The target was ISSo9, a nucleotidyltransferase domain protein from Micrococcales.

Target sequence: MSDLRARRQAAGLTQAELAARAGTARPNIAAYESGAKVPSPEVLARLLEAMRPRPSDALAGNESAVSELARKFGAERLRVFGSTAKGIDTPGSDLDLVVDLSPGTSFYSLVEMEDALSDLLGVPVDIISEPSATDEIREHARDLELPTSAA

Starting minibinder sequence: MKEKRLTWEEVRKELYEKAKELGIEVDEDNGIIIPVPSPEALREFKKFMRKKLKILEEQEKEEKQ

All structures were computed rather than measured, so every effect on binding is a prediction.

The first design, F45Y, was predicted to underperform the starting binder, which remained the running best. In the binder's second helix, F45 had rested against target F107. Tyrosine adds only a hydroxyl, which may have been unwelcome in a nonpolar contact, but the mutant could not be placed reliably on the target and the cause stayed uncertain.

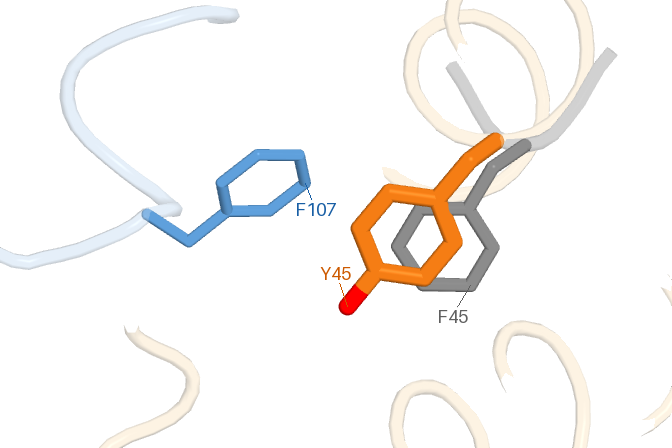
F45Y beside target F107, with the old side chain in gray, the new one in orange and the target in blue. The close-ups each come from a single predicted structure, whose polar contacts are dashed; only those that persist from model to model count as bonds in the text.

The L42I variant engaged the target about as strongly in the model as the running best did, and was not kept. Leucine at this second-helix position had contacted target F107, L110 and I128. Isoleucine retained the last two and reached S132 in place of F107, while binder P35 lost target P131. The two hydrophobic isomers appeared to serve about equally well.

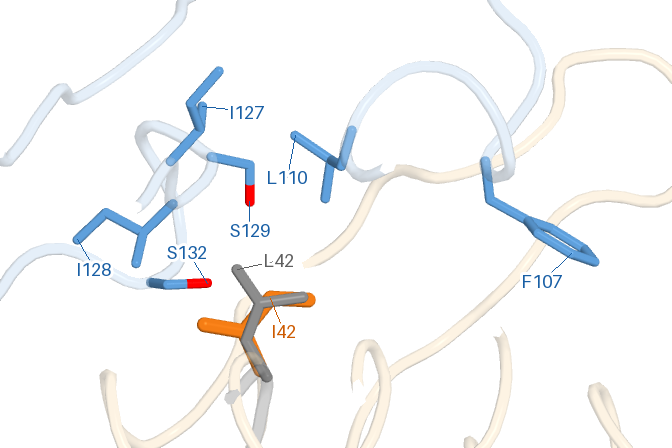
L42I with target F107, L110, I128 and S132.

The V36E mutant was expected to bind less avidly than the running best. Binder V36, in the loop before the second helix, had lain against target S132, whereas glutamate yielded no dependable model of the complex. A longer, charged side chain may have fitted poorly where a compact, nonpolar one had sat.

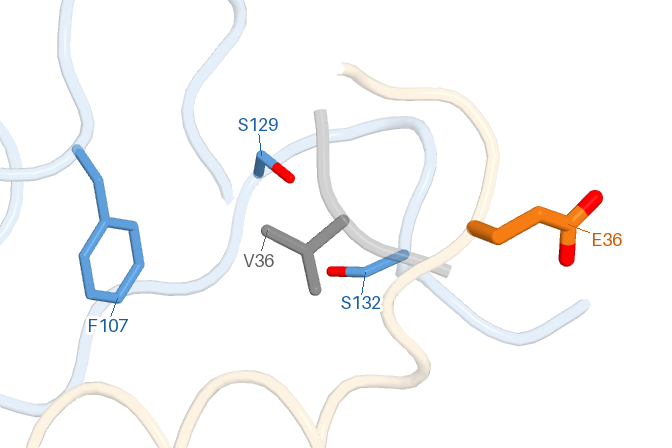
V36E laid onto the earlier design's pose, with target F107, S129 and S132.

Set against the running best, P37L roughly matched it in predicted binding and was not adopted. Binder P37, in the same loop, had made no consistent contact with the target, so there may have been little to lose, although the leucine variant's placement was uncertain.

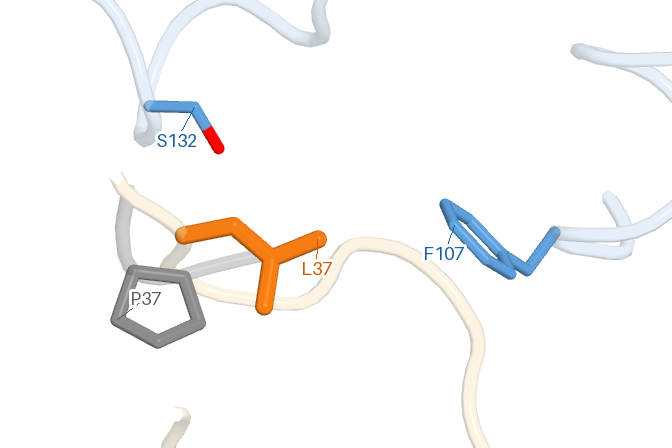
P37L with target F107 and S132.

The P37F variant was computed to engage the target about as strongly as the running best, which stayed unchanged. The ring only grazed target P131 and S132. Binder V36 gained a backbone hydrogen bond to target S132, while binder P39 lost target I128, changes that may have offset each other.

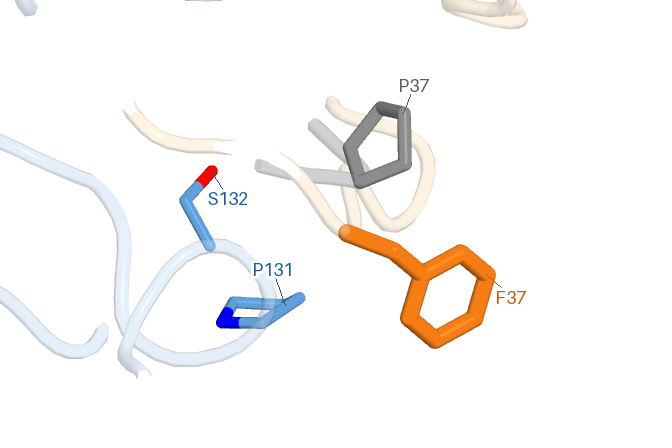
P37F with target P131 and S132.

The I32S/P35Y double mutant was expected to bind far more avidly, and it became the running best. Both positions lay in the binder's second strand. I32 had only brushed target T105, whereas serine settled against target G104; P35 had contacted target P131, whereas tyrosine found no steady partner. Binder L15, Y16 and V26 all gained contact with target F107, although binder L42 lost it and P39 lost target I128. A smaller residue at 32 may have let the binder close around F107, but this design alone could not apportion the credit.

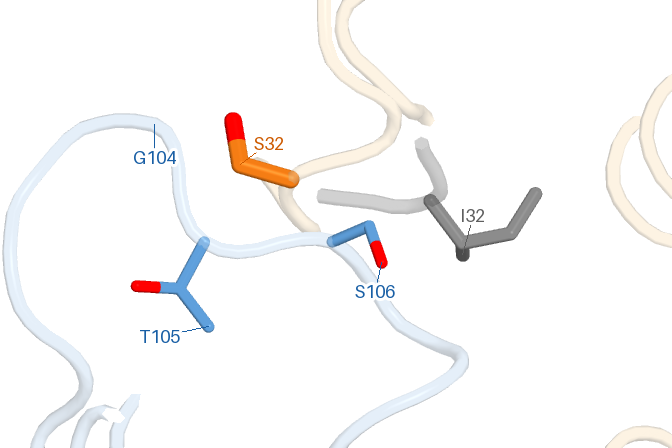
I32S with target G104, T105 and S106, the old binder laid onto the new pose.

With K46H, the binder was predicted to fall far short of the running best. From the second helix, K46 had lain against target V111 and E114, formed salt bridges with E114 and D126, and hydrogen-bonded to the backbone of I127. Histidine is shorter and mostly uncharged, so it probably could not sustain this network, though no reliable complex emerged to confirm it.

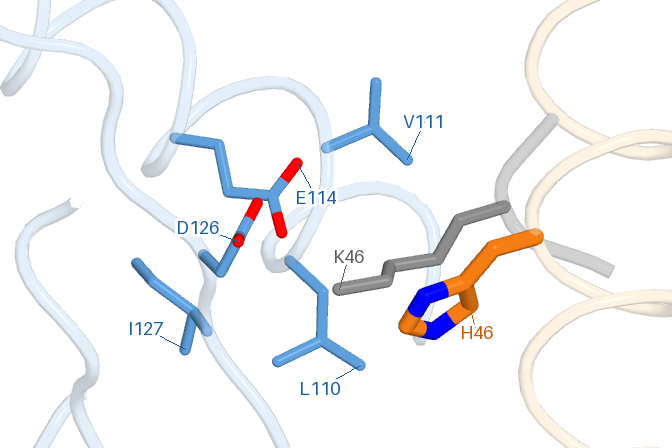
K46H with target V111, E114, D126 and I127.

The L15F/F45G variant engaged the target far less strongly in the model than the running best did. L15, in the binder's first helix, had contacted target F107 and Y108; phenylalanine kept only F107, which glycine at 45 scarcely reached. Binder L42 and K46 gained contact with that ring as Y16 and V26 lost it. The hydrophobic cluster seemed to have rearranged unfavorably, but neither mutation could be blamed alone.

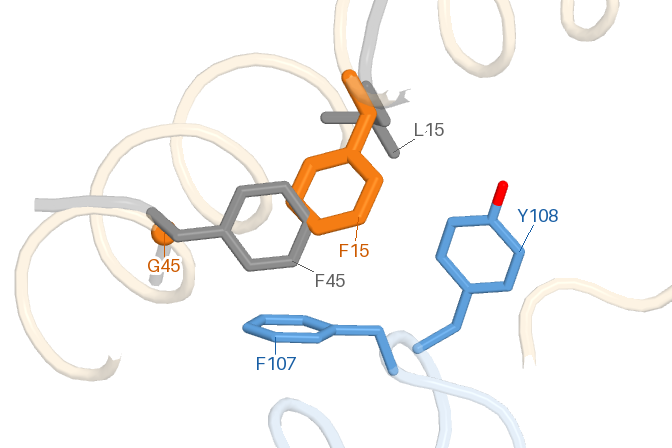
L15F and F45G with target F107 and Y108.

The S32I mutant, which restored the original residue while keeping Y35, was expected to bind far less avidly than the running best. Isoleucine still contacted target G104, but binder N30 no longer did. This reversion isolated serine as important in this background, perhaps because a bulky, branched side chain held the neighboring binder loop away from the target. Whether Y35 also contributed remained open.

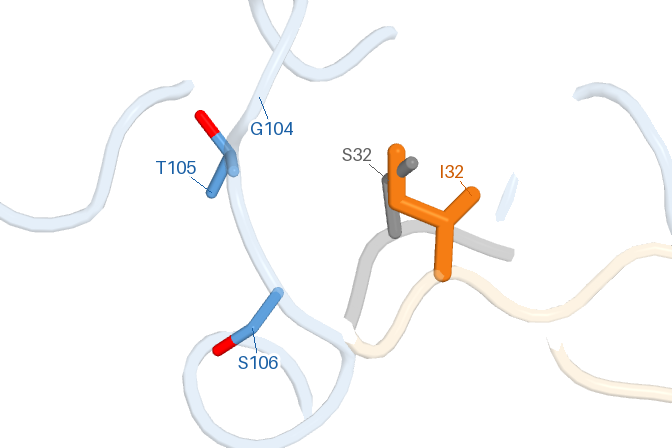
S32I with target G104, T105 and S106.

The design carrying V36R was predicted to underperform the running best by a wide margin. Valine had still rested on target S132, and with arginine no trustworthy binding arrangement was found. Both charges had now fared poorly at this loop position, suggesting that length or polarity mattered more than the sign of the charge.

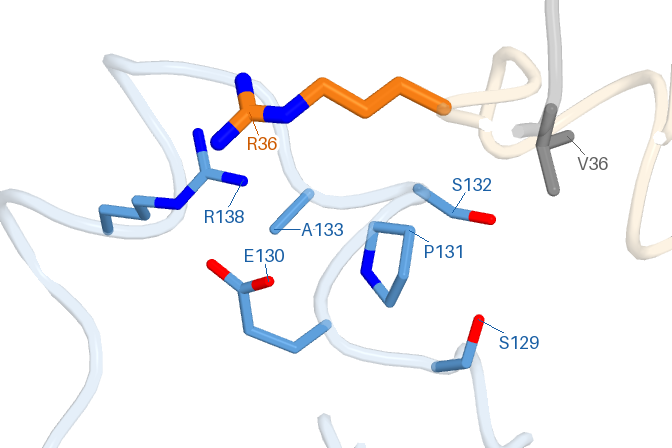
V36R with target S129 through A133 and R138.

The S32Q/I33Y variant was computed to engage the target far less strongly than the running best. In the binder's second strand, glutamine exchanged serine's contact with target G104 for hydrogen bonds to the backbone of L101 and S102. Binder I33 had contacted target F107; tyrosine kept it, hydrogen-bonded to its backbone and also reached L101, L110 and S129. However, binder L15 lost target Y108, and binder N30 lost target G104. The larger residues may have gained their contacts at the expense of the surrounding fit, though their separate effects were unresolved.

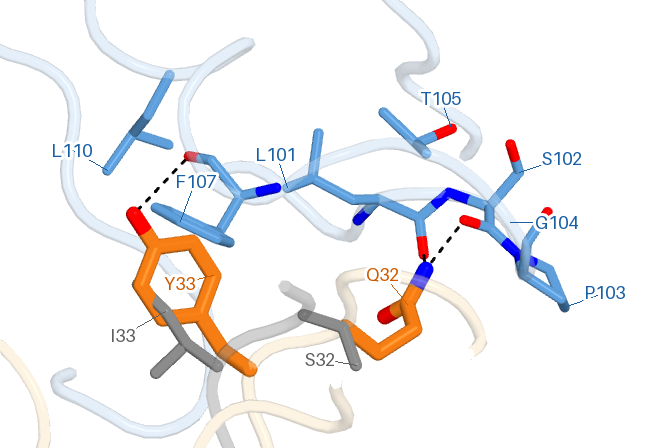
S32Q and I33Y with target L101, S102, G104, F107 and L110.

The F45W mutant was expected to bind less avidly than the running best. Tryptophan contacted target F107 as phenylalanine had, so the contacts did not explain the decline. Together with F45Y, it suggested that this helix position disfavored aromatic side chains that were larger or more polar.

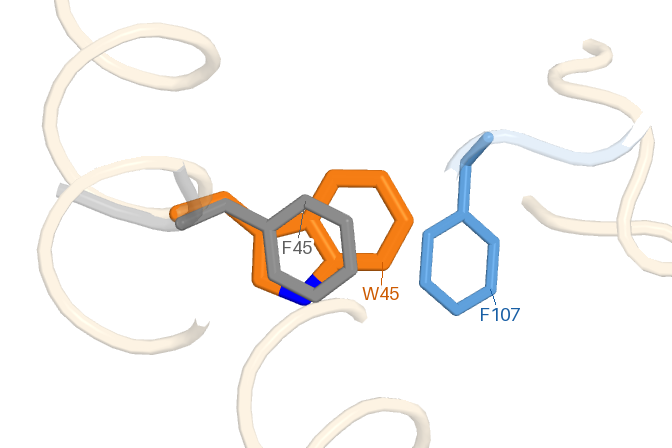
F45W with target F107.

Together, Y16R and L42I left predicted binding far below that of the running best. Y16, in the binder's first helix, had contacted target F107, whereas arginine made no lasting contact. Isoleucine at 42 preserved the contacts with target L110 and I128. Because L42I alone had been roughly neutral, Y16R was the likelier cause, perhaps through loss of a ring from the hydrophobic cluster, although that earlier comparison used a different background.

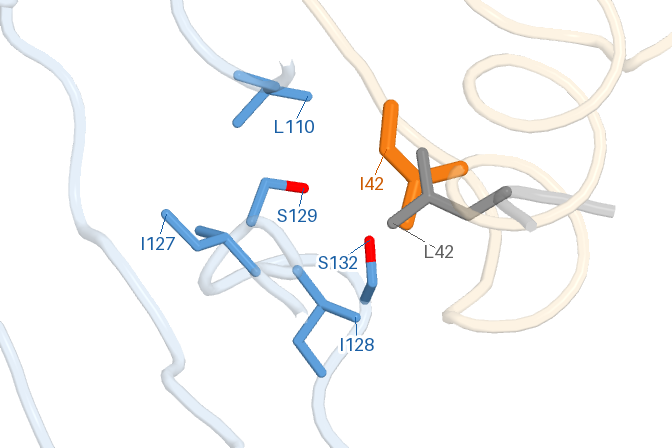
L42I with target L110, I128, S129 and S132.

The K46E variant engaged the target far less strongly in the model than the running best did. The salt bridges to target E114 and D126 and the hydrogen bond to I127 disappeared, and the binder shifted. Glutamate instead contacted target L110 and hydrogen-bonded to S129 and S132. Binder P39, L42 and R43 gained contacts around target P131 and S132, while binder N30, V36 and L42 lost target G104, S132 and I128, respectively. Repulsion from the target's acidic patch plausibly drove the displacement.

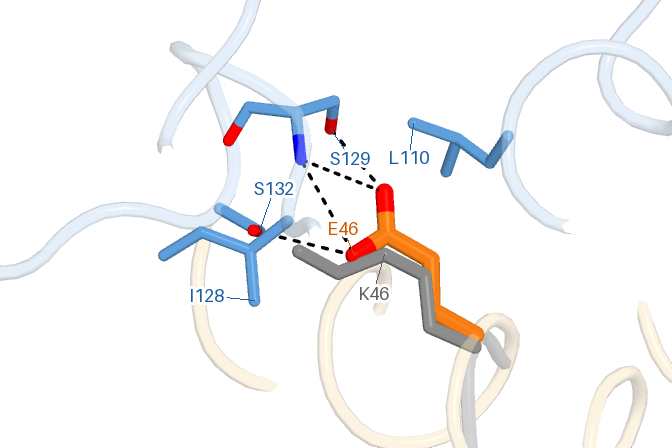
K46E with target L110, I128, S129 and S132, the old binder laid onto the new pose.

The G31D mutant was expected to bind more avidly, and it was carried forward as the running best. G31, in the binder's second strand, had formed a backbone-to-backbone hydrogen bond with target F107. Aspartate preserved it and added contacts with target F107 and Y108. Binder L42 also reached target S129 and binder R50 hydrogen-bonded to the backbone of target V111, although binder Y16 lost F107. The gain may have come from adding contact surface while leaving the backbone bond intact.

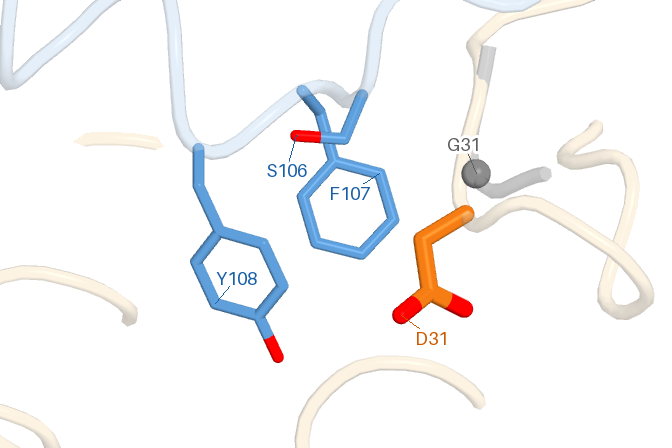
G31D with target S106, F107 and Y108.

The design carrying L42E was predicted to outperform the running best, and replaced it. Glutamate kept leucine's contacts with target L110, I128, S129 and S132, and added hydrogen bonds to both serine side chains and the backbone of S129. Its methylene groups apparently maintained the packing while its carboxylate satisfied polar groups that neither leucine nor isoleucine could. Glutamate at binder position 46 had found the same serines, but at the cost of the lysine's network.

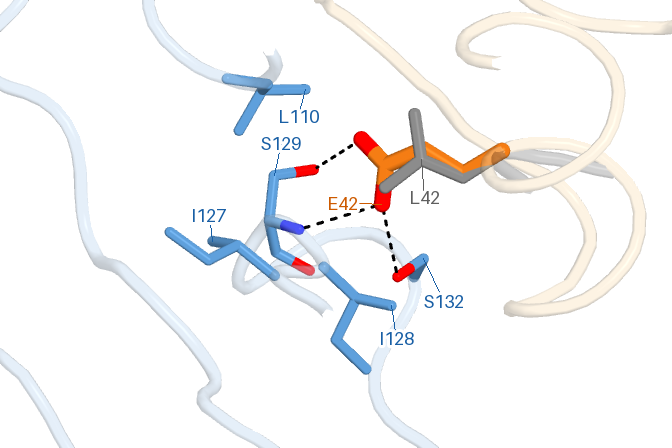
L42E with target L110, I128, S129 and S132.

The L15W variant was computed to engage the target far less strongly than the running best. Tryptophan retained this first-helix position's contacts with target F107 and Y108, but other contacts changed. Binder D31 left target Y108 to contact and hydrogen-bond with S106, and binder I33 gained target P131. Binder S32 lost target G104, and R50 lost its hydrogen bond to target V111. The bulky indole may have displaced the binder's second strand.

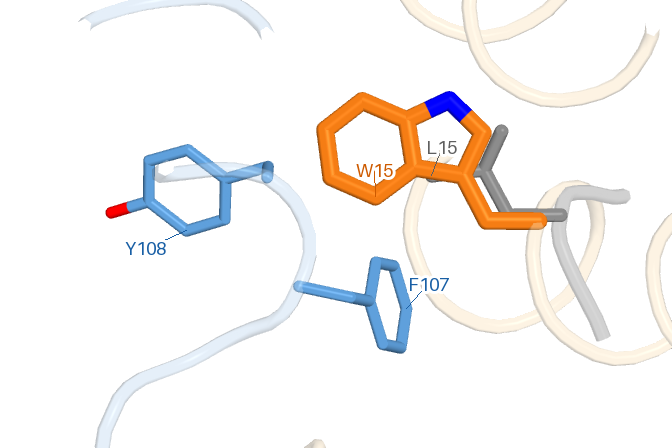
L15W with target F107 and Y108.

The best design overall carried G31D, I32S, P35Y and L42E. It was predicted to bind far more strongly than the starting binder, and its interface was modelled with confidence.

Final sequence: MKEKRLTWEEVRKELYEKAKELGIEVDEDNDSIIYVPSPEAEREFKKFMRKKLKILEEQEKEEKQ

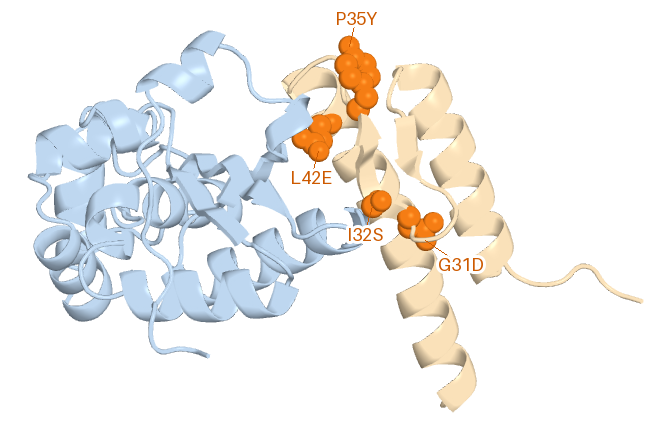
The final complex, with the target in pale blue, the binder in pale orange and the side chains changed by G31D, I32S, P35Y and L42E as orange spheres.

Overall, the predictions favored a binder that enclosed target F107 in closely fitted, largely hydrophobic side chains. In the final complex these were binder L15, Y16, V26, I33, F45 and M49, with L15, M49 and L53 also covering target Y108. Leucine was preferred at 15 and phenylalanine at 45. Beside this cluster, the models favored aspartate at binder position 31, retaining the backbone hydrogen bond to target F107, and a small serine at 32 against target G104.

Along the second helix, the predictions favored complementary polar chemistry: positive side chains at binder R43, K46 and R50 facing the target's acidic E114, D115 and D126, and a glutamate at 42 that could both pack and accept hydrogen bonds from target S129 and S132. In the preceding loop, compact valine suited position 36, while the substitutions at 37 made little difference. The changes to avoid, on these predictions, were replacing K46, placing a long charged residue at 36, adding bulk at 15, 32 or 45, and probably removing the aromatic ring at 16.